Student: What is the target?

Tutor: It is an endonuclease from Bacteriovoracales, or possibly one domain of it.

Student: Here is the target sequence: MNWYVYVILTTKGKLYTGISTDPERRFVEHLCDSKKGAKYFRTDSPVMIVHLEEFETMSEALKREIAIKKWPASKKRGLIPPEIN

And here is the starting design, a 65-residue minibinder: MKKKYEEALDLLLKAFPDPNQRFFVPKLIRILERKDDEDIFNKLIENFSKYFPKFRHEFLEILKQ

Modelled complex:
Amino acid sequence: MNWYVYVILTTKGKLYTGISTDPERRFVEHLCDSKKGAKYFRTDSPVMIVHLEEFETMSEALKREIAIKKWPASKKRGLIPPEIN
Amino acid sequence: MKKKYEEALDLLLKAFPDPNQRFFVPKLIRILERKDDEDIFNKLIENFSKYFPKFRHEFLEILKQ
């Protein structure tokens, strides 16, 4: 069973980082299931997964999640796709 | 069911032109097609319209279908 670190772009322009064995299911939970989705999404809403990494173990994914959460804002903004004007 | 999901796919691919940044778009549309839940689809399209002001009217037109 593989673990993933994912980063979600939100409607407020923020980046939410989490881990899951099924990031697509987790995204839908964040979008539409207030009981299963993260508390953060009570006041924001997901737009899209913009970053995804696969790991063999939960421990590896957790370590990577912590590392990504410590990234400077400029590095995190590199994950946000540019808008077409 | 293809029309509204194809329209959403095409619009999102225009909104995210960088292939490395849009890898999730086809997967997301396929999830929405599989669930075929109008509330989930509408919620996500509303979120896109909020985040992509240039494409807001086009996204909102999808919701009227």
């Amino acid at each position: 069973m593989n673990w993933y670190v994912y980063v979600i772009l939100t409607t407020k322009g923020k980046l939410y980082t989490g881990i899951s064995t099924d990031p697509e299911r987790r995204f839908v939970e964040h979008l539409c299931d207030s009981k299963k989705g993260a508390k953060y999404f009570r006041t924001d809403s997901p737009v899209m997964i913009v970053h995804l990494e696969e790991f063999e173990t939960m421990s590896e994914a957790l370590k990577r999640e912590i590392a990504i959460k410590k990234w400077p804002a400029s590095k995190k903004r590199g994950l946000i796709p540019p808008e077409i004007n | 069911m293809k029309k509204k999901y194809e329209e959403a796919l095409d619009l999102l691919l225009k909104a995210f032109p960088d292939p490395n940044q849009r890898f999730f778009v086809p997967k997301l549309i396929r999830i929405l097609e599989r669930k075929d839940d109008e509330d989930i689809f509408n919620k996500l399209i509303e979120n896109f319209s909020k985040y992509f002001p240039k494409f807001r009217h086009e996204f909102l037109e999808i919701l009227k279908q």

Where does it sit?

Tutor: It covers a largely nonpolar surface of the target, formed by the helix bearing Glu24, Phe27 and Leu31, the strand from Val47 to Leu52, and the tail around Pro81 and Ile84. Both the structures and the changes in binding are computed by a model, not measured. Each round is compared with the parent, meaning the best design so far.

Student: What happens when the binder's Lys54 is swapped to Gly?

Tutor: Predicted affinity is much lower. Lys54, in helix 4, rests against the target's Asn85, whereas Gly has no lasting contact. Binder Phe16, Leu28 and Leu44 also lose contacts. Glycine favors flexibility over helix formation, so the damage may come from a loosened fold. The parent stays.

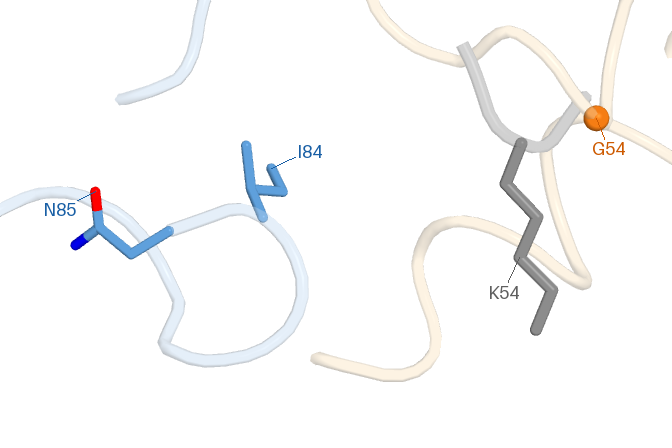
Binder Lys54 to Gly near the target's Ile84 and Asn85, with the old side chain gray, the new one orange and target residues blue. Here and below, any dashes link polar atoms that lie close in one sampled model; the discussion ignores those that don't recur across predictions.

Student: What about Arg34 to Glu together with Phe48 to Thr?

Tutor: Predicted affinity is higher, and this becomes the parent. Binder position 34, in helix 2, has no steady hold on the target either way. In helix 3, Thr48 meets the target's Val47 as Phe did. Binder Phe16 now reaches target Val50 instead of Pro81, and binder Leu28 gains target Met48. A smaller residue may let the surfaces settle together, but neither swap can be credited alone.

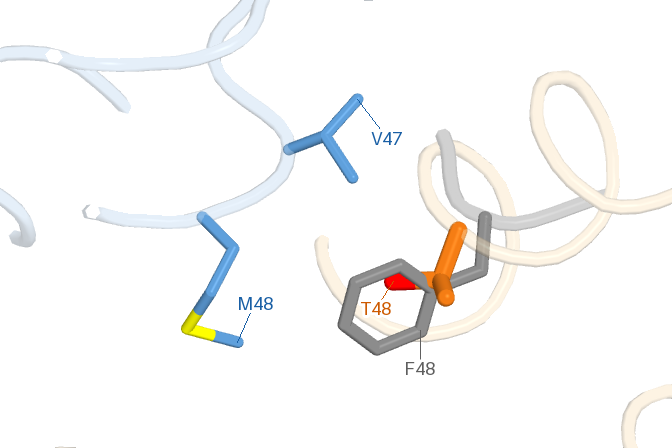
Binder Phe48 to Thr beside the target's Val47 and Met48.

Student: And Ala15 to Trp, in helix 1?

Tutor: Predicted affinity is about the same. Ala15 has no steady target contact, and Trp reaches the target's Ile84. But binder Phe16 loses that same Ile84, along with Val50, so the new ring seems to trade one contact for another. Ala stays.

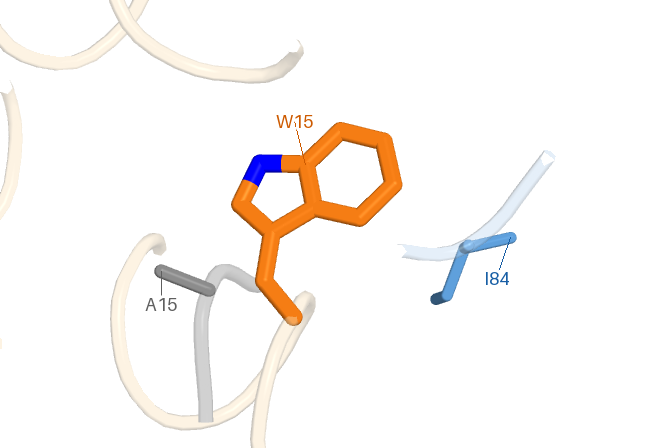
Binder Ala15 to Trp with the target's Ile84.

Student: How does Phe24 to Lys fare?

Tutor: It gives lower predicted affinity. The binder's Phe24, in helix 2, lies against the target's Glu24, Phe27, Met48 and Ile49. Lys retains only Glu24, adding a hydrogen bond to it through its own backbone. A flexible, charged chain probably cannot cover this greasy patch as a ring does.

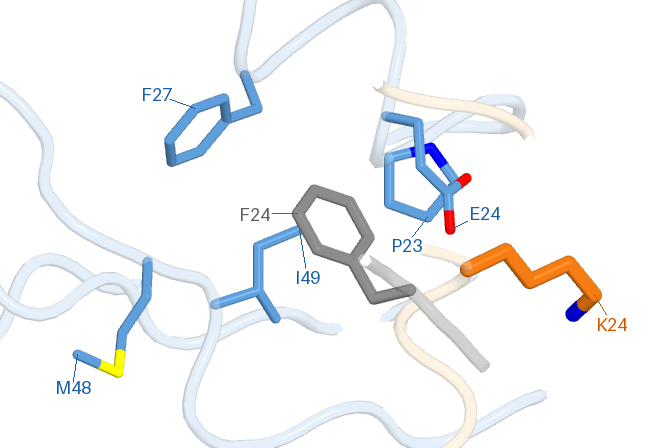
Binder Phe24 to Lys among the target's Glu24, Phe27, Met48 and Ile49.

Student: What does Leu44 to Gly do?

Tutor: Predicted affinity falls far below the parent's. Leu44 extends from helix 3 onto the target's Phe27. With Gly, the model cannot place the binder reliably, so there are no new contacts to interpret. Removing the side chain plausibly leaves a hole and weakens the helix.

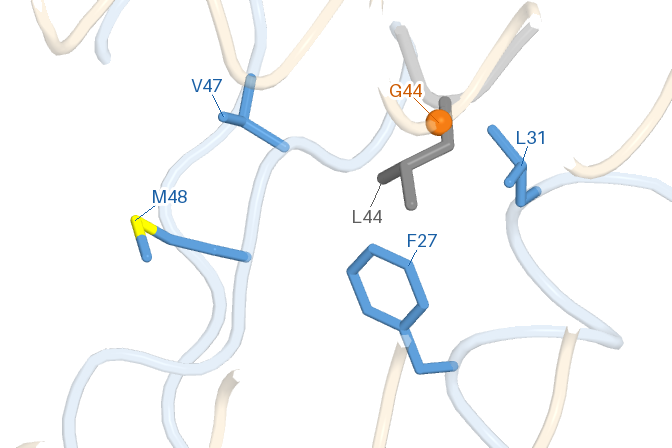
Binder Leu44 to Gly near the target's Phe27, Leu31, Val47 and Met48.

Student: Suppose Lys27 goes to Tyr.

Tutor: Then predicted affinity is lower. The binder's Lys27, in helix 2, lies along the target's Glu24 and forms a salt bridge with it. Tyr still touches Glu24 but has no positive charge to offer, which may explain the drop. Lys stays.

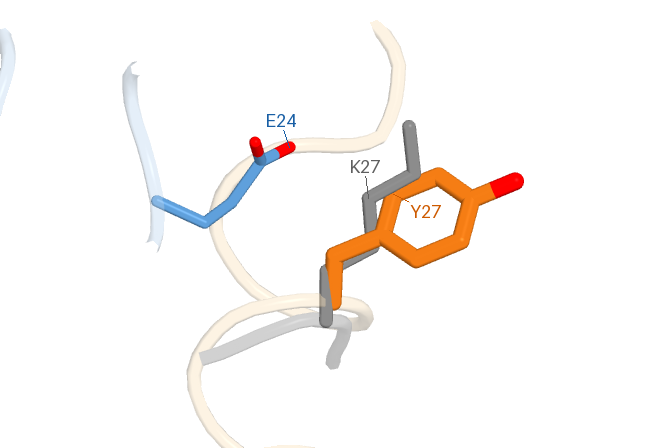
Binder Lys27 to Tyr beside the target's Glu24.

Student: What comes of Asp18 to Met with Leu28 to Ser?

Tutor: Much lower predicted affinity. In the binder's first loop, Asp18 touches the target's Pro81, and Met extends that to Val50 and Ile84. In helix 2, however, Leu28 sits against the target's Phe27 and Met48, while Ser only grazes Glu24, Phe27 and Val28. The lost leucine is the likelier cause, though the pair cannot establish that.

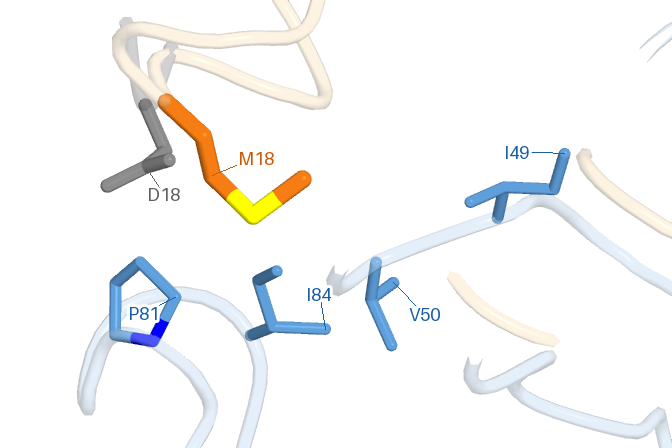
Binder Asp18 to Met near the target's Val50, Pro81 and Ile84.

Student: And Phe24 to Tyr with Tyr51 to Met?

Tutor: Predicted affinity hardly changes, so the parent stays. The binder's Tyr24 keeps target Ile49 and gains Leu52, but gives up Glu24, Phe27 and Met48. In helix 3, Tyr51 touches the target's Leu9 and Val47 and hydrogen-bonds to the backbone of Ile84; Met instead nestles against Thr11, Val47 and Ile84. The swaps could both be neutral, or they could cancel.

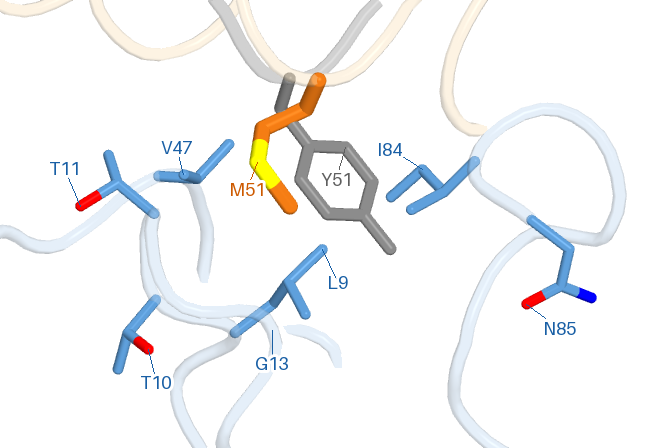
Binder Tyr51 to Met among the target's Leu9, Thr11, Val47 and Ile84.

Student: What about Leu28 to Gln?

Tutor: Predicted affinity is far lower. Gln keeps the leucine's contacts with the target's Phe27 and Met48, and even adds a hydrogen bond to the backbone of Ile49. Burying a polar amide probably costs more than that bond returns. Together with the Ser result, this suggests that binder position 28 needs a nonpolar side chain.

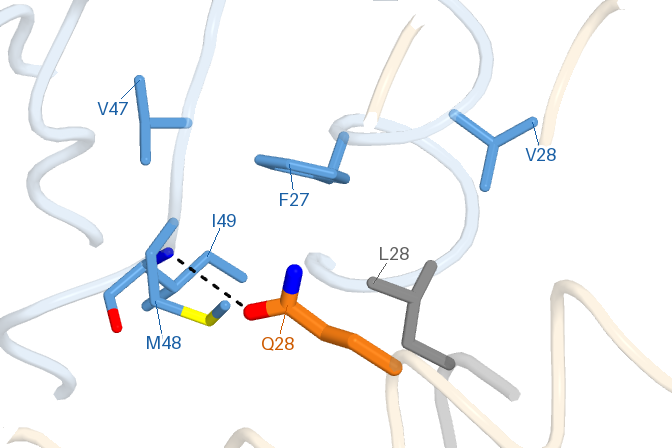
Binder Leu28 to Gln near the target's Phe27, Met48 and Ile49.

Student: How about Tyr51 to Lys?

Tutor: There is no real change in predicted affinity. Lys gives up the contact with the target's Leu9 and the hydrogen bond to Ile84, but lies against Thr11 and Val47. Its long carbon chain apparently substitutes adequately for the ring. The parent keeps Tyr.

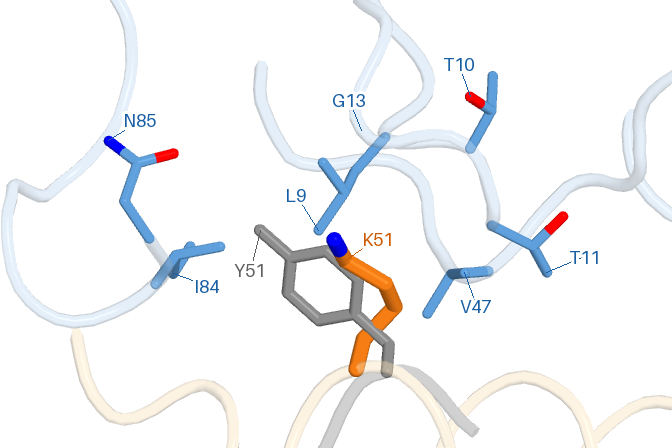
Binder Tyr51 to Lys among the target's Leu9, Thr11, Val47 and Ile84.

Student: And Tyr51 to Met by itself?

Tutor: Predicted affinity is higher, making this the new parent. Met loses the tyrosine's hydrogen bond and its contact with target Leu9, but fits against Thr11, Val47 and Ile84. It is flexible like Lys, yet uncharged, and it reaches Ile84, which may be its advantage. This also implies that Phe24 to Tyr offset the gain when they were paired.

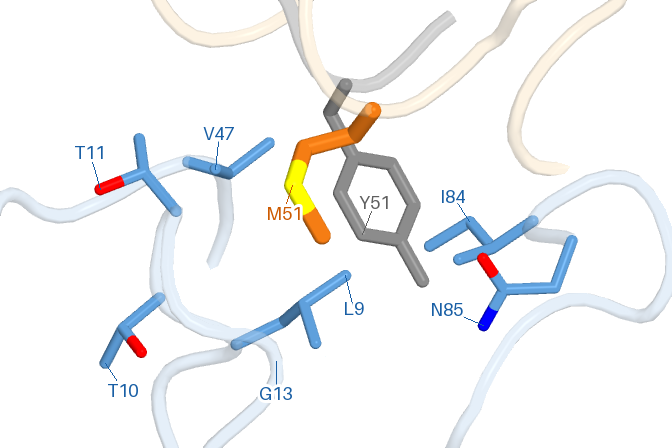
Binder Tyr51 to Met with the target's Leu9, Thr11, Val47 and Ile84.

Student: What happens with Thr48 to Ile?

Tutor: Predicted affinity comes out lower. Thr48 sits against the target's Val47, while Ile only brushes it. Binder Leu12 loses target Met48, and binder Phe16 loses Val50 and Pro81. The extra bulk may nudge the surfaces apart, consistent with the earlier gain when Phe was replaced here. Thr stays.

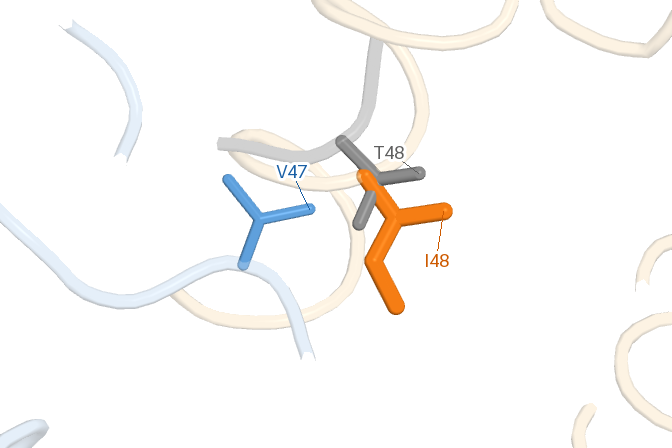
Binder Thr48 to Ile beside the target's Val47.

Student: What does Phe16 to Trp give?

Tutor: Lower predicted affinity. From the binder's first loop, Phe16 touches the target's Leu9, Met48, Val50 and Pro81. Trp keeps these and adds Ile84, but binder Leu12 loses target Met48 and binder Phe23 loses Leu52. The larger ring may be crowding its neighbors away. Phe stays.

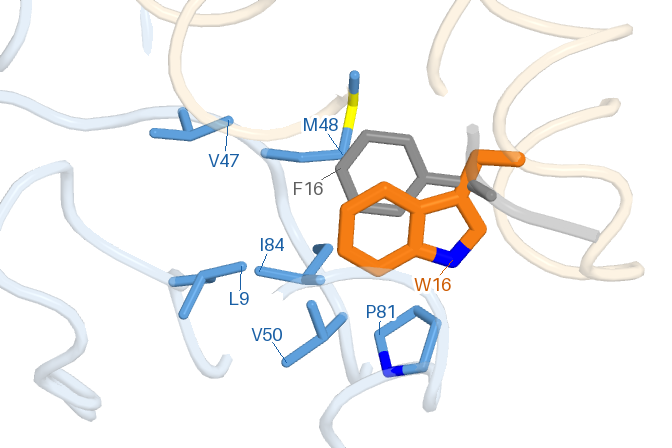
Binder Phe16 to Trp among the target's Leu9, Met48, Val50, Pro81 and Ile84.

Student: And Gln21 to Ile, in the same loop?

Tutor: Predicted affinity is higher, and the swap is carried forward. Gln21 touches the target's Val50 and hydrogen-bonds to the backbone of Leu79. Ile gives up that bond and lies along Ile49, Val50 and His51, while binder Asn20 gains a hydrogen bond to the backbone of target Leu52. A branched nonpolar side chain seems to seat the loop better on this strand.

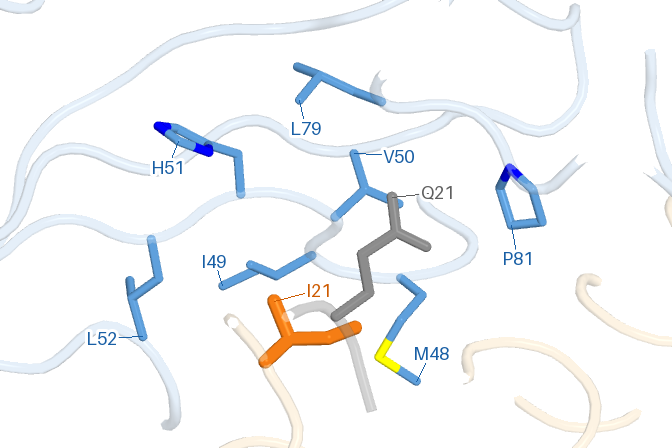
Binder Gln21 to Ile near the target's Ile49, Val50, His51 and Leu79.

Student: What about Asn20 to Leu with Lys27 to Arg?

Tutor: The pair has lower predicted affinity. Leu20 touches the target's His51 and Leu52, but the asparagine's hydrogen bond is gone, and binder Ile21 slips off target Ile49 and His51. Arg27 touches the target's Glu24 as Lys does in this parent. The contacts point toward the loop swap, without isolating it. Neither is kept.

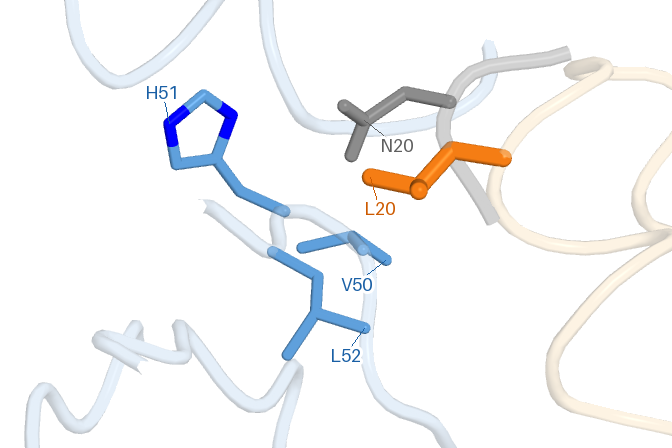
Binder Asn20 to Leu beside the target's Val50, His51 and Leu52.

Student: How do Phe16 to Ser and Phe24 to Ser do together?

Tutor: Predicted affinity is lower again. Binder Ser16 keeps the target's Met48 but loses Val50 and Pro81. Binder Ser24 hydrogen-bonds to the target's Glu24 but loses Phe27, Met48 and Ile49. Small polar groups presumably leave too much nonpolar surface uncovered, though each swap's share is unknown.

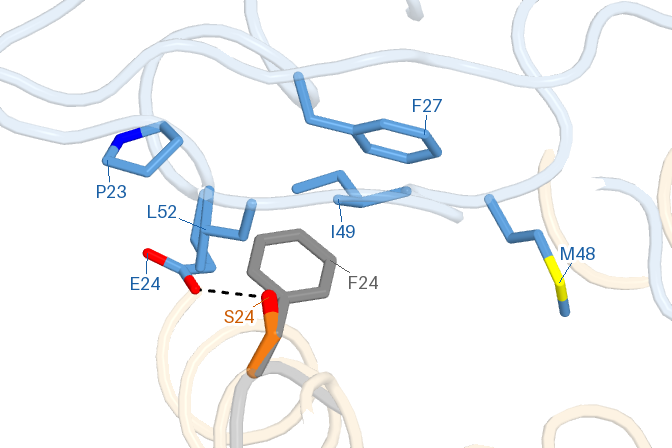
Binder Phe24 to Ser among the target's Glu24, Phe27, Met48 and Ile49.

Student: And Phe16 to Ser with Thr48 to Ile?

Tutor: Predicted affinity is lower than the parent's. Ser16 leaves the target's Met48, Val50 and Pro81 for a hydrogen bond with Glu83. Binder Ile48 makes only glancing contact with target Val47 and Met48, where Thr sat against Val47. Ile48 was unfavorable alone in an earlier parent, so Ser16 cannot simply take the blame.

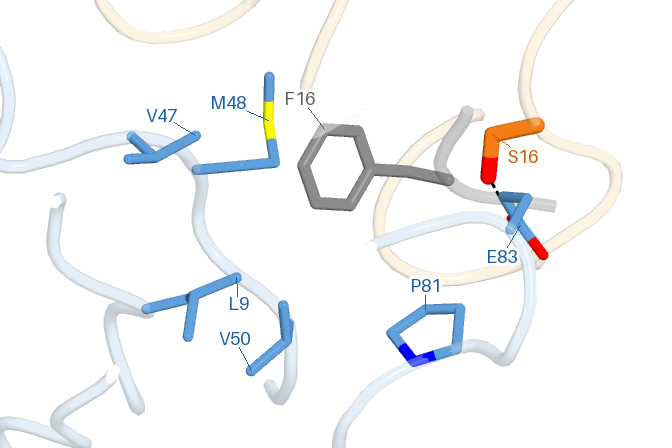
Binder Phe16 to Ser near the target's Met48, Val50, Pro81 and Glu83.

Student: What about Leu44 to Phe?

Tutor: Predicted affinity is much lower. Phe keeps the leucine's contact with the target's Phe27 and adds Met48. Yet binder Leu12, Phe16 and Asn20 lose their hold on target Met48, Val50 and Leu52, respectively. The ring may wedge the interface open. Since Gly also fares badly, this spot appears to need something close to leucine's size.

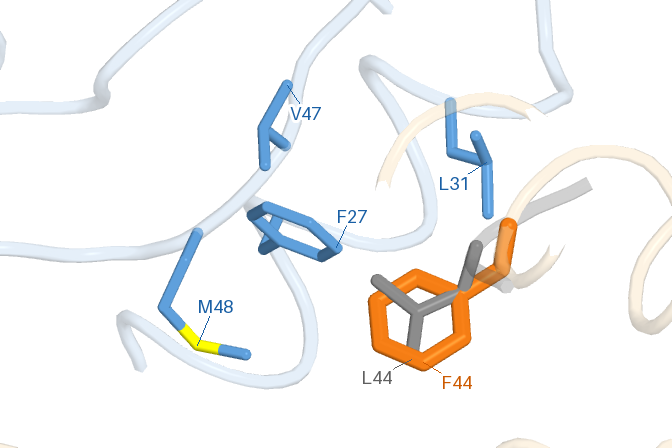
Binder Leu44 to Phe among the target's Phe27, Leu31, Val47 and Met48.

Student: Which design is best overall?

Tutor: The one carrying Gln21 to Ile, Arg34 to Glu, Phe48 to Thr and Tyr51 to Met. Its predicted affinity is much higher than the starting design's, and the model is confident in its interface.

Its sequence is: MKKKYEEALDLLLKAFPDPNIRFFVPKLIRILEEKDDEDIFNKLIENTSKMFPKFRHEFLEILKQ

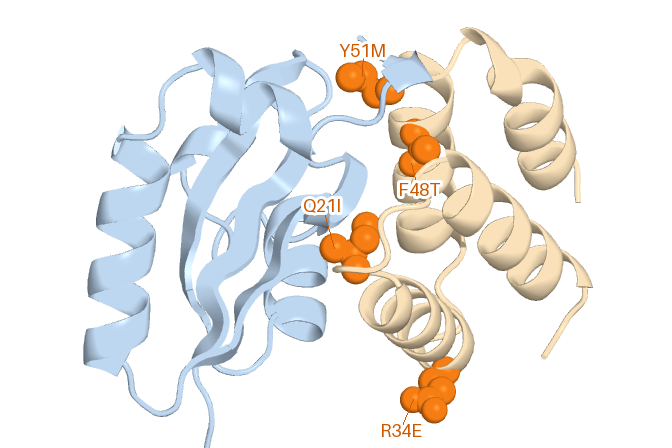
The final complex, with the target pale blue, the binder pale orange and the side chains that differ from the start as orange spheres.

Student: So what does this target want from a binder?

Tutor: The predictions favor well-fitted nonpolar side chains. Binder Phe24, Leu28 and Leu44 cover the patch around the target's Phe27 and Met48. Binder Phe16 spans target Met48, Val50 and Pro81, and Ile21 follows the strand from Ile49 to His51. Beside the target's Val47, the binder does best with a small Thr at 48 and a flexible, uncharged Met at 51.

Around that core, they favor keeping binder Lys27 by target Glu24, and Asn20 bonded to the backbone of Leu52. Binder Lys43 and Asn47 also form hydrogen bonds, to the target's Leu31 and to Ser45 and Pro46, though their importance is untested.

They disfavor polar residues at binder positions 24 and 28, extra bulk at 16, 44 and 48, and glycine at 44 or 54. An added contact or hydrogen bond is not expected to help if it costs the surrounding fit.